Binder mutations at the interface with a Massilia PqqD family chaperone

The target is the HPr-rel-A system PqqD family peptide chaperone from Massilia, or possibly one domain of it.

Target sequence: MEAGDTWYLRPGQHLQYHGWDDEYLVYNDLSGDTHLLGAPAIEILLALKPASATRQALMALLKAEFDIDDVELEEETDALLEQMKRLYLVDTIAC

Starting minibinder sequence: SRSFLNSVFLTIRKVEGGYTIERLEKGRIEILYFKKTRQEAIIKVAKFIGKELEEDEEIFFRNLLQ

The two are predicted to dock like this:
Amino acid sequence: MEAGDTWYLRPGQHLQYHGWDDEYLVYNDLSGDTHLLGAPAIEILLALKPASATRQALMALLKAEFDIDDVELEEETDALLEQMKRLYLVDTIAC
Amino acid sequence: SRSFLNSVFLTIRKVEGGYTIERLEKGRIEILYFKKTRQEAIIKVAKFIGKELEEDEEIFFRNLLQ
Repeated sequence: MEAGDTWYLRPGQHLQYHGWDDEYLVYNDLSGDTHLLGAPAIEILLALKPASATRQALMALLKAEFDIDDVELEEETDALLEQMKRLYLVDTIAC
Repeated sequence: SRSFLNSVFLTIRKVEGGYTIERLEKGRIEILYFKKTRQEAIIKVAKFIGKELEEDEEIFFRNLLQ
């Protein structure tokens, strides 16, 4: 496990959101891409908008907002962050 | 307490001649559909999750993307 992982929004992008229930279309005006994302991804984007956050802080956010047990939380958070990184929405600081 | 949903991840990407609708699958990008305009791609993605765009939503996306 990478210690001290800090996550942040990719710089220079502005995101526009439109949601229905648990699904959101997110337009990135820098890339021109539009993403269909679920609520956990949106909560991460909103949390990172004012400042970067640690992996642990993002896990705590998701635990507080969603019904997920502690065993699944770490794996699901990591999987989600990696997917968002591959979409060029977030990145992490490597030591 | 909200449901934890992370099963639908699609990207509309501009390519030569139009737009692809792509899914990230097991570390690979899978191209599902191609549309000539971004608006058509958004309509297709909304239908994929069982939604029909209302007139104000269509205007929203047109103004946002232009």

All structures and binding effects described here are computed predictions, not measurements.

The first candidate carries p.Ala46Leu in the binder's helix, where alanine grazes target Trp20. It ranks about level with the parent sequence, which is kept. Leucine reaches target Trp20 and Leu25 and binder Phe61 also meets Trp20, but binder Ile49 and Leu53 leave that ring, so gains and losses may cancel.

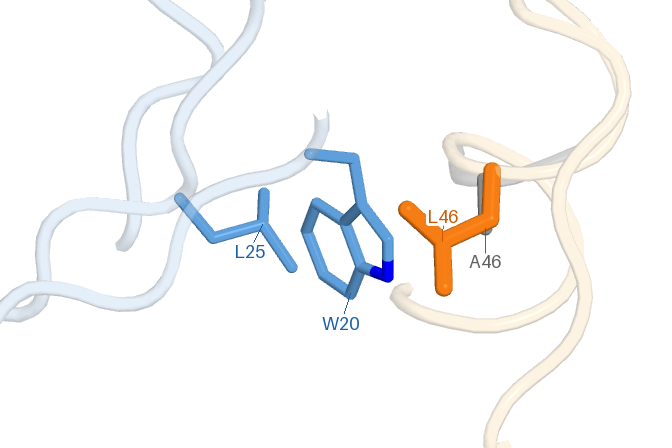
Close-up of p.Ala46Leu with target Trp20 and Leu25, showing the old side chain in gray, the new one in orange and target residues in blue. Each close-up shows one of several predicted models, with close polar atoms joined by dashes; only those that persist from model to model count as bonds in the text.

In the binder's N-terminal loop, p.Leu5Ala shortens a leucine that only brushes target Pro40. Predicted binding is essentially unchanged. Alanine makes no lasting contact, suggesting that the leucine contributes little in this pose.

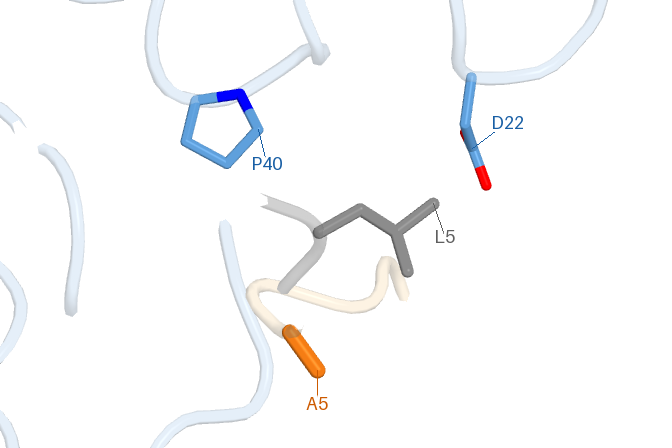
Close-up of p.Leu5Ala with target Asp22 and Pro40.

Nearby, p.Arg2Tyr replaces an arginine that forms salt bridges with target Glu43 and Glu65, lies against Phe66 and shares a backbone hydrogen bond with Asp67. The candidate ranks much like the parent sequence. Tyrosine merely skims target Glu76, so the arginine's interactions appear dispensable, perhaps because exposed charges pair readily with water instead.

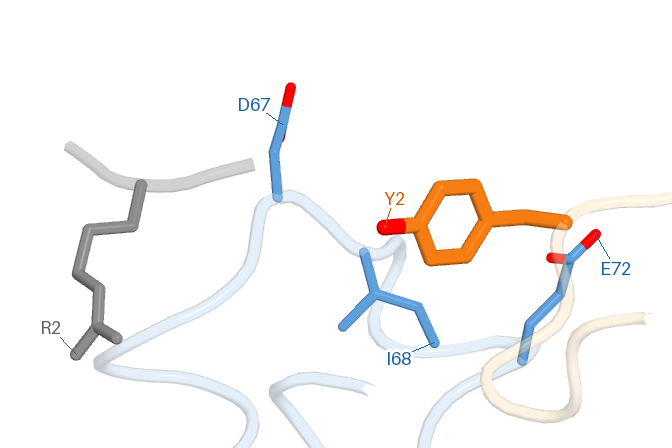
Close-up of p.Arg2Tyr with target Asp67, Ile68 and Glu72, the old binder overlaid on the new pose.

The mutation p.Glu57Asp falls in the binder's C-terminal loop, where glutamate rests against target His18 and Trp20 and hydrogen-bonds to both. This candidate is predicted to bind worse and is dropped. Aspartate keeps the same partners, so the contacts do not explain the loss, although its shorter reach might strain the loop.

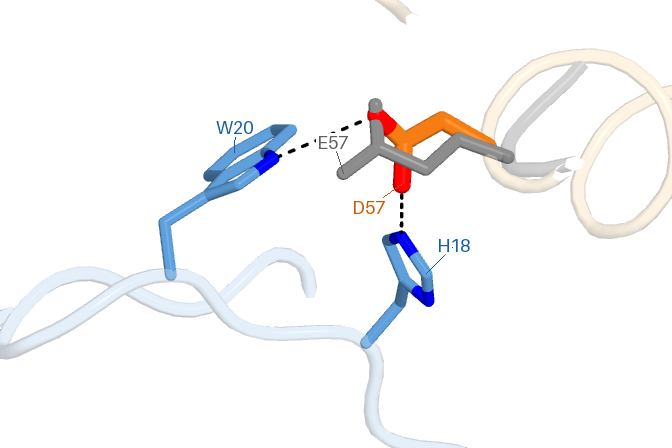
Close-up of p.Glu57Asp with target His18 and Trp20.

With p.Leu5Val, the binder leucine at the edge of target Pro40 becomes a smaller, branched residue. The ranking holds steady. Valine lightly touches target Glu76, Ala79 and Gln83 instead, and, like alanine, points to a loosely held position in this parent sequence.

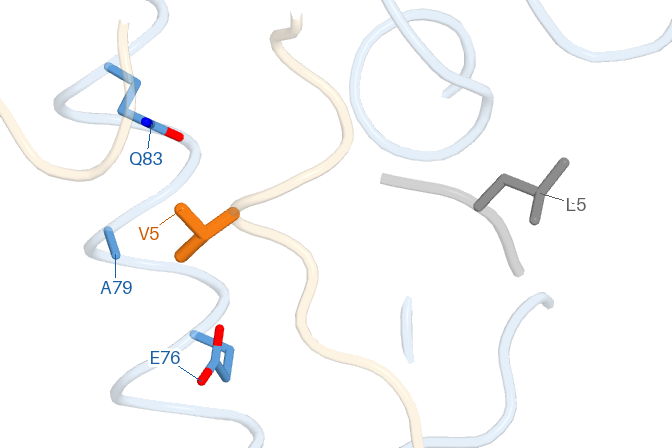
Close-up of p.Leu5Val with target Glu76, Ala79 and Gln83, the old binder overlaid on the new pose.

On the binder's first strand, p.Arg13Val removes an arginine that leans on target Asp33 and forms a salt bridge with it. The candidate is predicted to bind about as well as before. Valine scarcely reaches Asp33, while binder Leu24 picks up target Leu87. The charge pair is probably worth little, or its loss is offset.

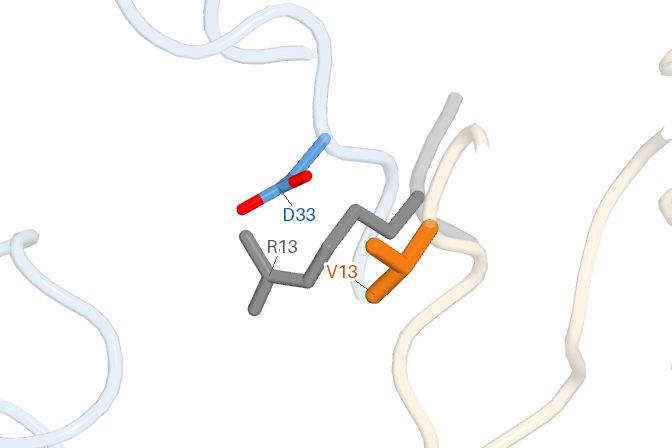
Close-up of p.Arg13Val with target Asp33.

Near the binder's C terminus, p.Leu65Pro changes a leucine lying against target Tyr27. The candidate ranks better and becomes the parent sequence. Proline stays against Tyr27 and adds a hydrogen bond to it from the backbone, although binder Leu24 loses target Arg86. The proline ring restricts backbone rotation, which may steady the tail while preserving a nonpolar surface for the tyrosine.

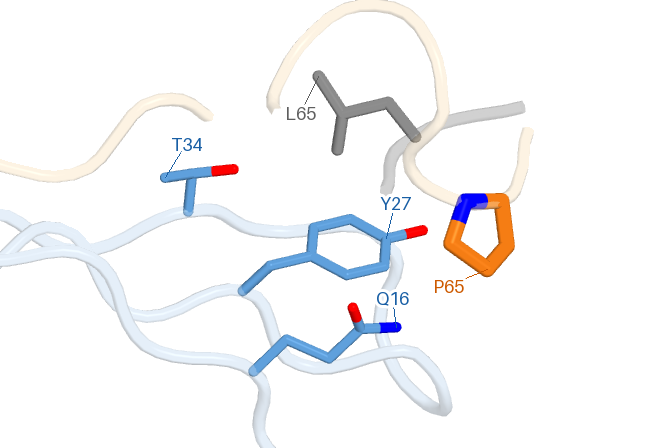
Close-up of p.Leu65Pro with target Gln16, Tyr27 and Thr34.

The next mutation, p.Glu57Ile, puts a hydrophobic residue in place of the binder glutamate bonded to target His18 and Trp20. It ranks worse, and the parent sequence stands. Isoleucine contacts target Trp20 and Leu25 but cannot form the side-chain hydrogen bonds, and binder Phe61 shifts from target His18 to Thr34. Together with the aspartate result, this suggests that the pose favors both glutamate's length and its polar tip.

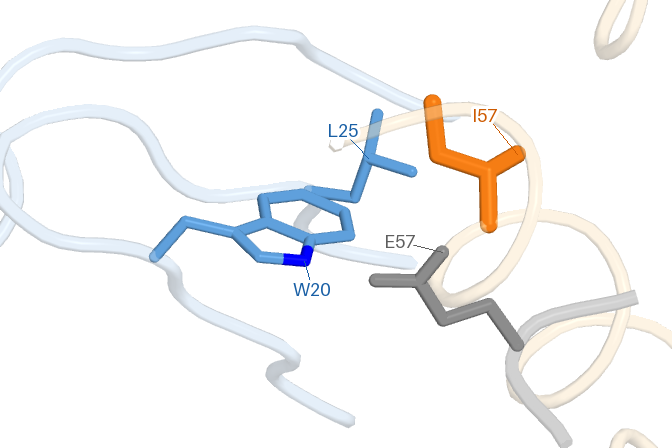
Close-up of p.Glu57Ile with target Trp20 and Leu25, the old binder overlaid on the new pose.

In p.Leu10Gln, the affected binder strand residue touches target Leu36 and pairs with it through the backbone. No clear change in predicted binding follows. Glutamine preserves both interactions, as expected if main-chain pairing matters more here than side-chain polarity.

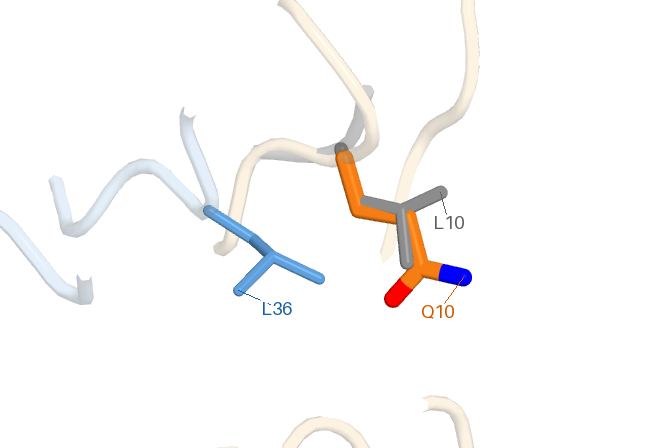
Close-up of p.Leu10Gln with target Leu36.

The mutation p.Phe4Pro removes an aromatic ring in the binder's N-terminal loop that nestles among target Pro40, Leu62, Phe66, Ile68, Glu76 and Leu80. The candidate is predicted to bind better and is carried forward with Pro65 as the parent sequence. Proline sits against target Asp67 and Ile68, binder Leu5 moves onto Pro40 and Leu62, and binder Ser3 hydrogen-bonds to Glu76. Binder Arg2 gives up target Glu43, Phe66 and Asp67. The gain plausibly comes from a stiffer, repositioned loop in which leucine takes over the largely hydrophobic patch.

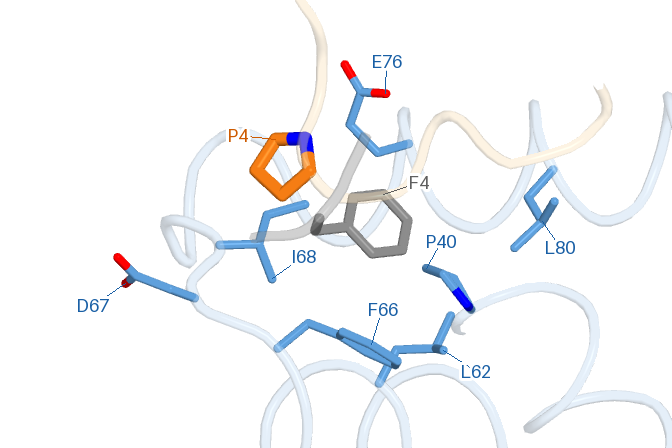
Close-up of p.Phe4Pro with target Pro40, Leu62, Phe66, Asp67, Ile68, Glu76 and Leu80.

The binder's tail, altered by p.Leu64Tyr, lies differently in this parent sequence than at the start. Its Leu64 fits among target Leu15, Tyr17, Leu45, Leu46 and Lys49, with backbone hydrogen bonds to Leu15 and Lys49. The candidate ranks about the same and is not retained. Tyrosine makes only glancing contact with target Tyr17, but new contacts elsewhere, including binder Pro65 with target Tyr24 and binder Ala46 with target Trp20, may compensate.

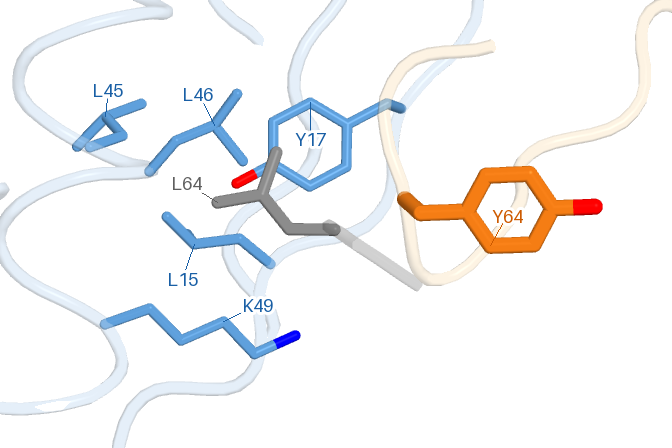
Close-up of p.Leu64Tyr with target Leu15, Tyr17, Leu45, Leu46 and Lys49.

In the same loop, p.Phe61Trp enlarges a binder ring surrounded by target Gln16, Tyr17, His18, Leu25, Tyr27 and Thr34. The result is a candidate predicted to bind worse, which is set aside. Tryptophan loses Gln16 and Tyr17, and binder Ile59 comes away from target His18 and Trp20. Despite some new contacts elsewhere, the bulkier ring probably unseats the loop from the target's strands.

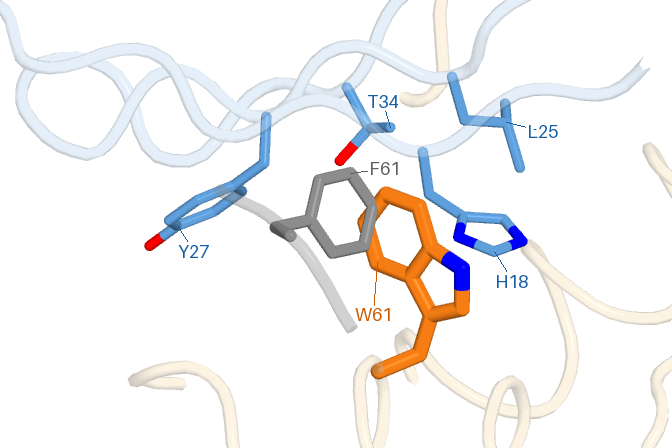
Close-up of p.Phe61Trp with target His18, Leu25, Tyr27 and Thr34, the old binder overlaid on the new pose.

Next door, p.Phe60Val changes a binder residue that engages target His18 only through a backbone hydrogen bond. This candidate ranks neither better nor worse. Valine keeps the bond, which implies that the aromatic ring adds little.

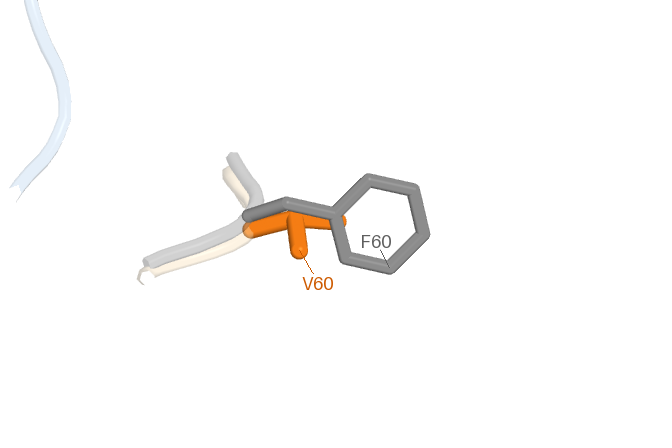
Close-up of p.Phe60Val, with no target residue near enough to be drawn.

The mutation p.Phe60Ser makes that same backbone partner of target His18 small and polar. Predicted binding stays level. The hydrogen bond again survives, so neither size nor hydrophobicity seems important here.

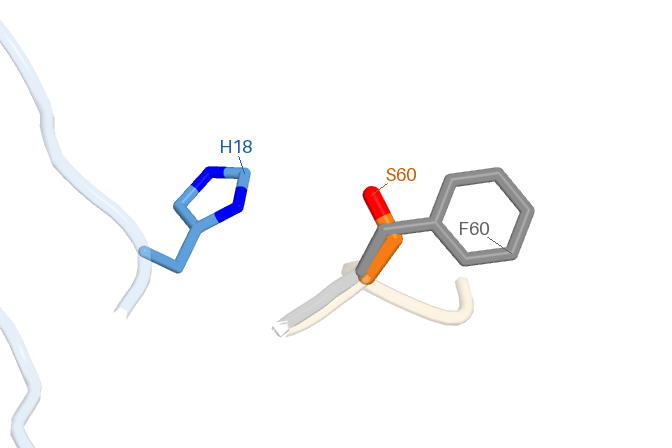
Close-up of p.Phe60Ser with target His18.

In the loop after the binder's second strand, p.Gly27Trp adds a large side chain where the glycine backbone hydrogen-bonds to target Arg86. The candidate ranks alongside the parent sequence. Tryptophan finds no stable partner, but the backbone of binder Glu25 now bonds to Arg86, possibly making up for the loss.

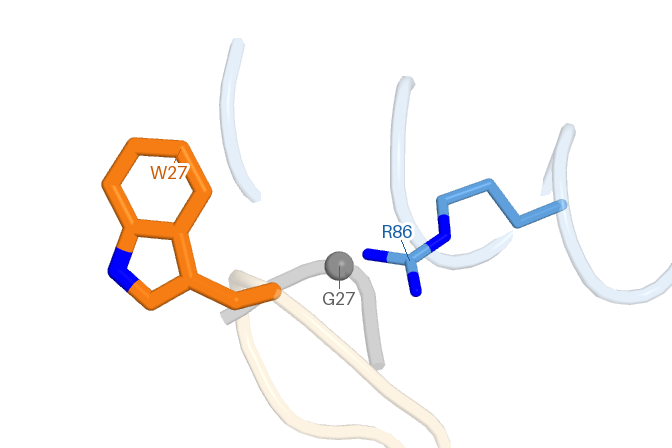
Close-up of p.Gly27Trp with target Arg86.

With p.Leu64Met, a more flexible side chain replaces the binder leucine held by target Leu15, Tyr17, Leu45, Leu46 and Lys49. It is predicted to bind comparably. Methionine keeps these neighbors and the backbone pairing with Leu15, though not the hydrogen bond to Lys49, and binder Asn63 gains one to target Gln16. Similar size and hydrophobicity probably let it fill the same hollow.

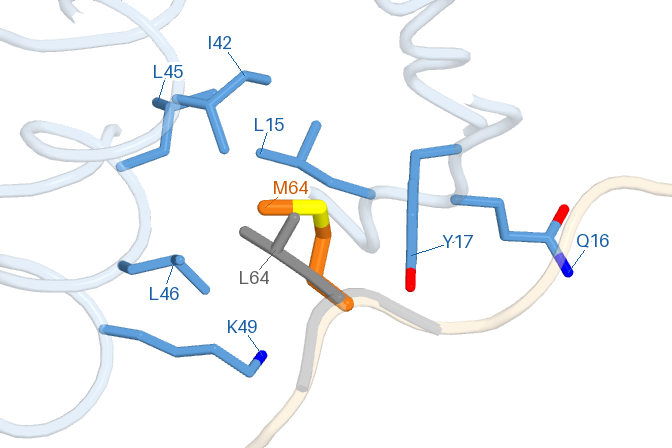
Close-up of p.Leu64Met with target Leu15, Gln16, Tyr17, Ile42, Leu45, Leu46 and Lys49.

In the binder's helix, p.Arg38Lys exchanges an arginine resting on target Tyr27 for another positive residue. The ranking hardly moves, leaving the parent sequence in place. Lysine only grazes target Tyr27 and Thr34, so the arginine's closer contact seems to count for little.

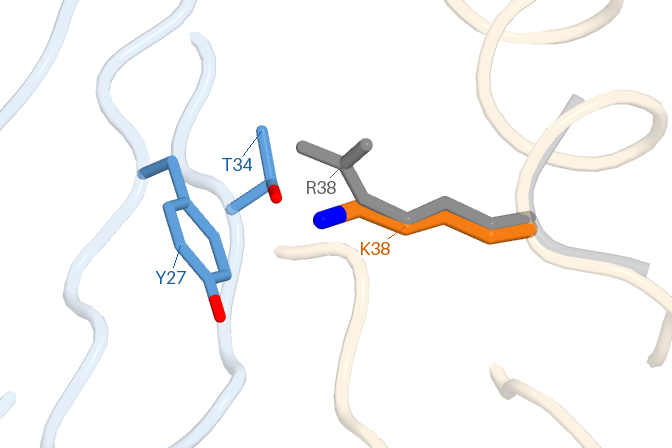
Close-up of p.Arg38Lys with target Tyr27 and Thr34.

The best design overall combines p.Phe4Pro and p.Leu65Pro. It ranks far better than the starting design, and its interface is predicted with confidence.

Final sequence: SRSPLNSVFLTIRKVEGGYTIERLEKGRIEILYFKKTRQEAIIKVAKFIGKELEEDEEIFFRNLPQ

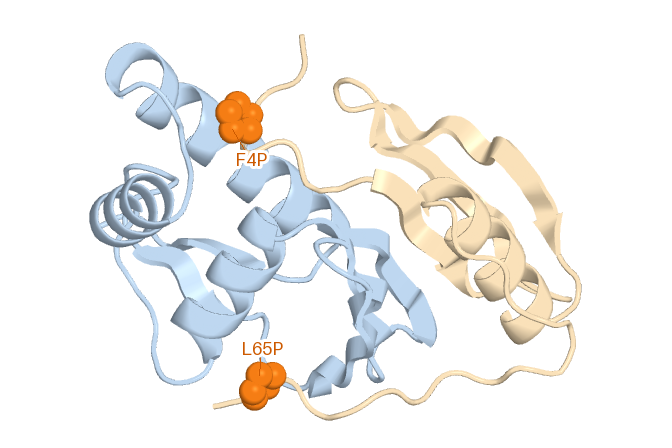
The whole final complex, with the target in pale blue, the binder in pale orange and side chains that differ from the start as orange spheres.

For this target, the predictions favor a binder strand, residues 9 to 12, paired through its backbone with target Thr34 and Leu36, and flanked by hydrophobic helix residues such as Val45, Phe48 and Ile49 around target Leu36. They also favor proline near each end of the binder. Pro4 accompanies a loop in which Leu5 covers target Pro40, Leu62, Phe66 and Ile68, so the earlier tolerance at position 5 may no longer hold. Pro65 ends up against target Tyr17 and Leu46, in a tail whose backbone bonds to target Leu15, Tyr17 and His18.

Within that tail, the models favor phenylalanine at binder position 61 and accept leucine or methionine in the hollow at 64, where tyrosine loses the fit without a clear penalty. Binder positions 10, 13, 27, 38, 46 and 60 tolerate the substitutions tried, and the salt bridges of Arg2 and Arg13 appear optional. The changes to avoid, on these predictions, are tryptophan at 61 and aspartate or isoleucine at 57, although both Glu57 mutations precede Pro4 and that glutamate is not among the final interface contacts.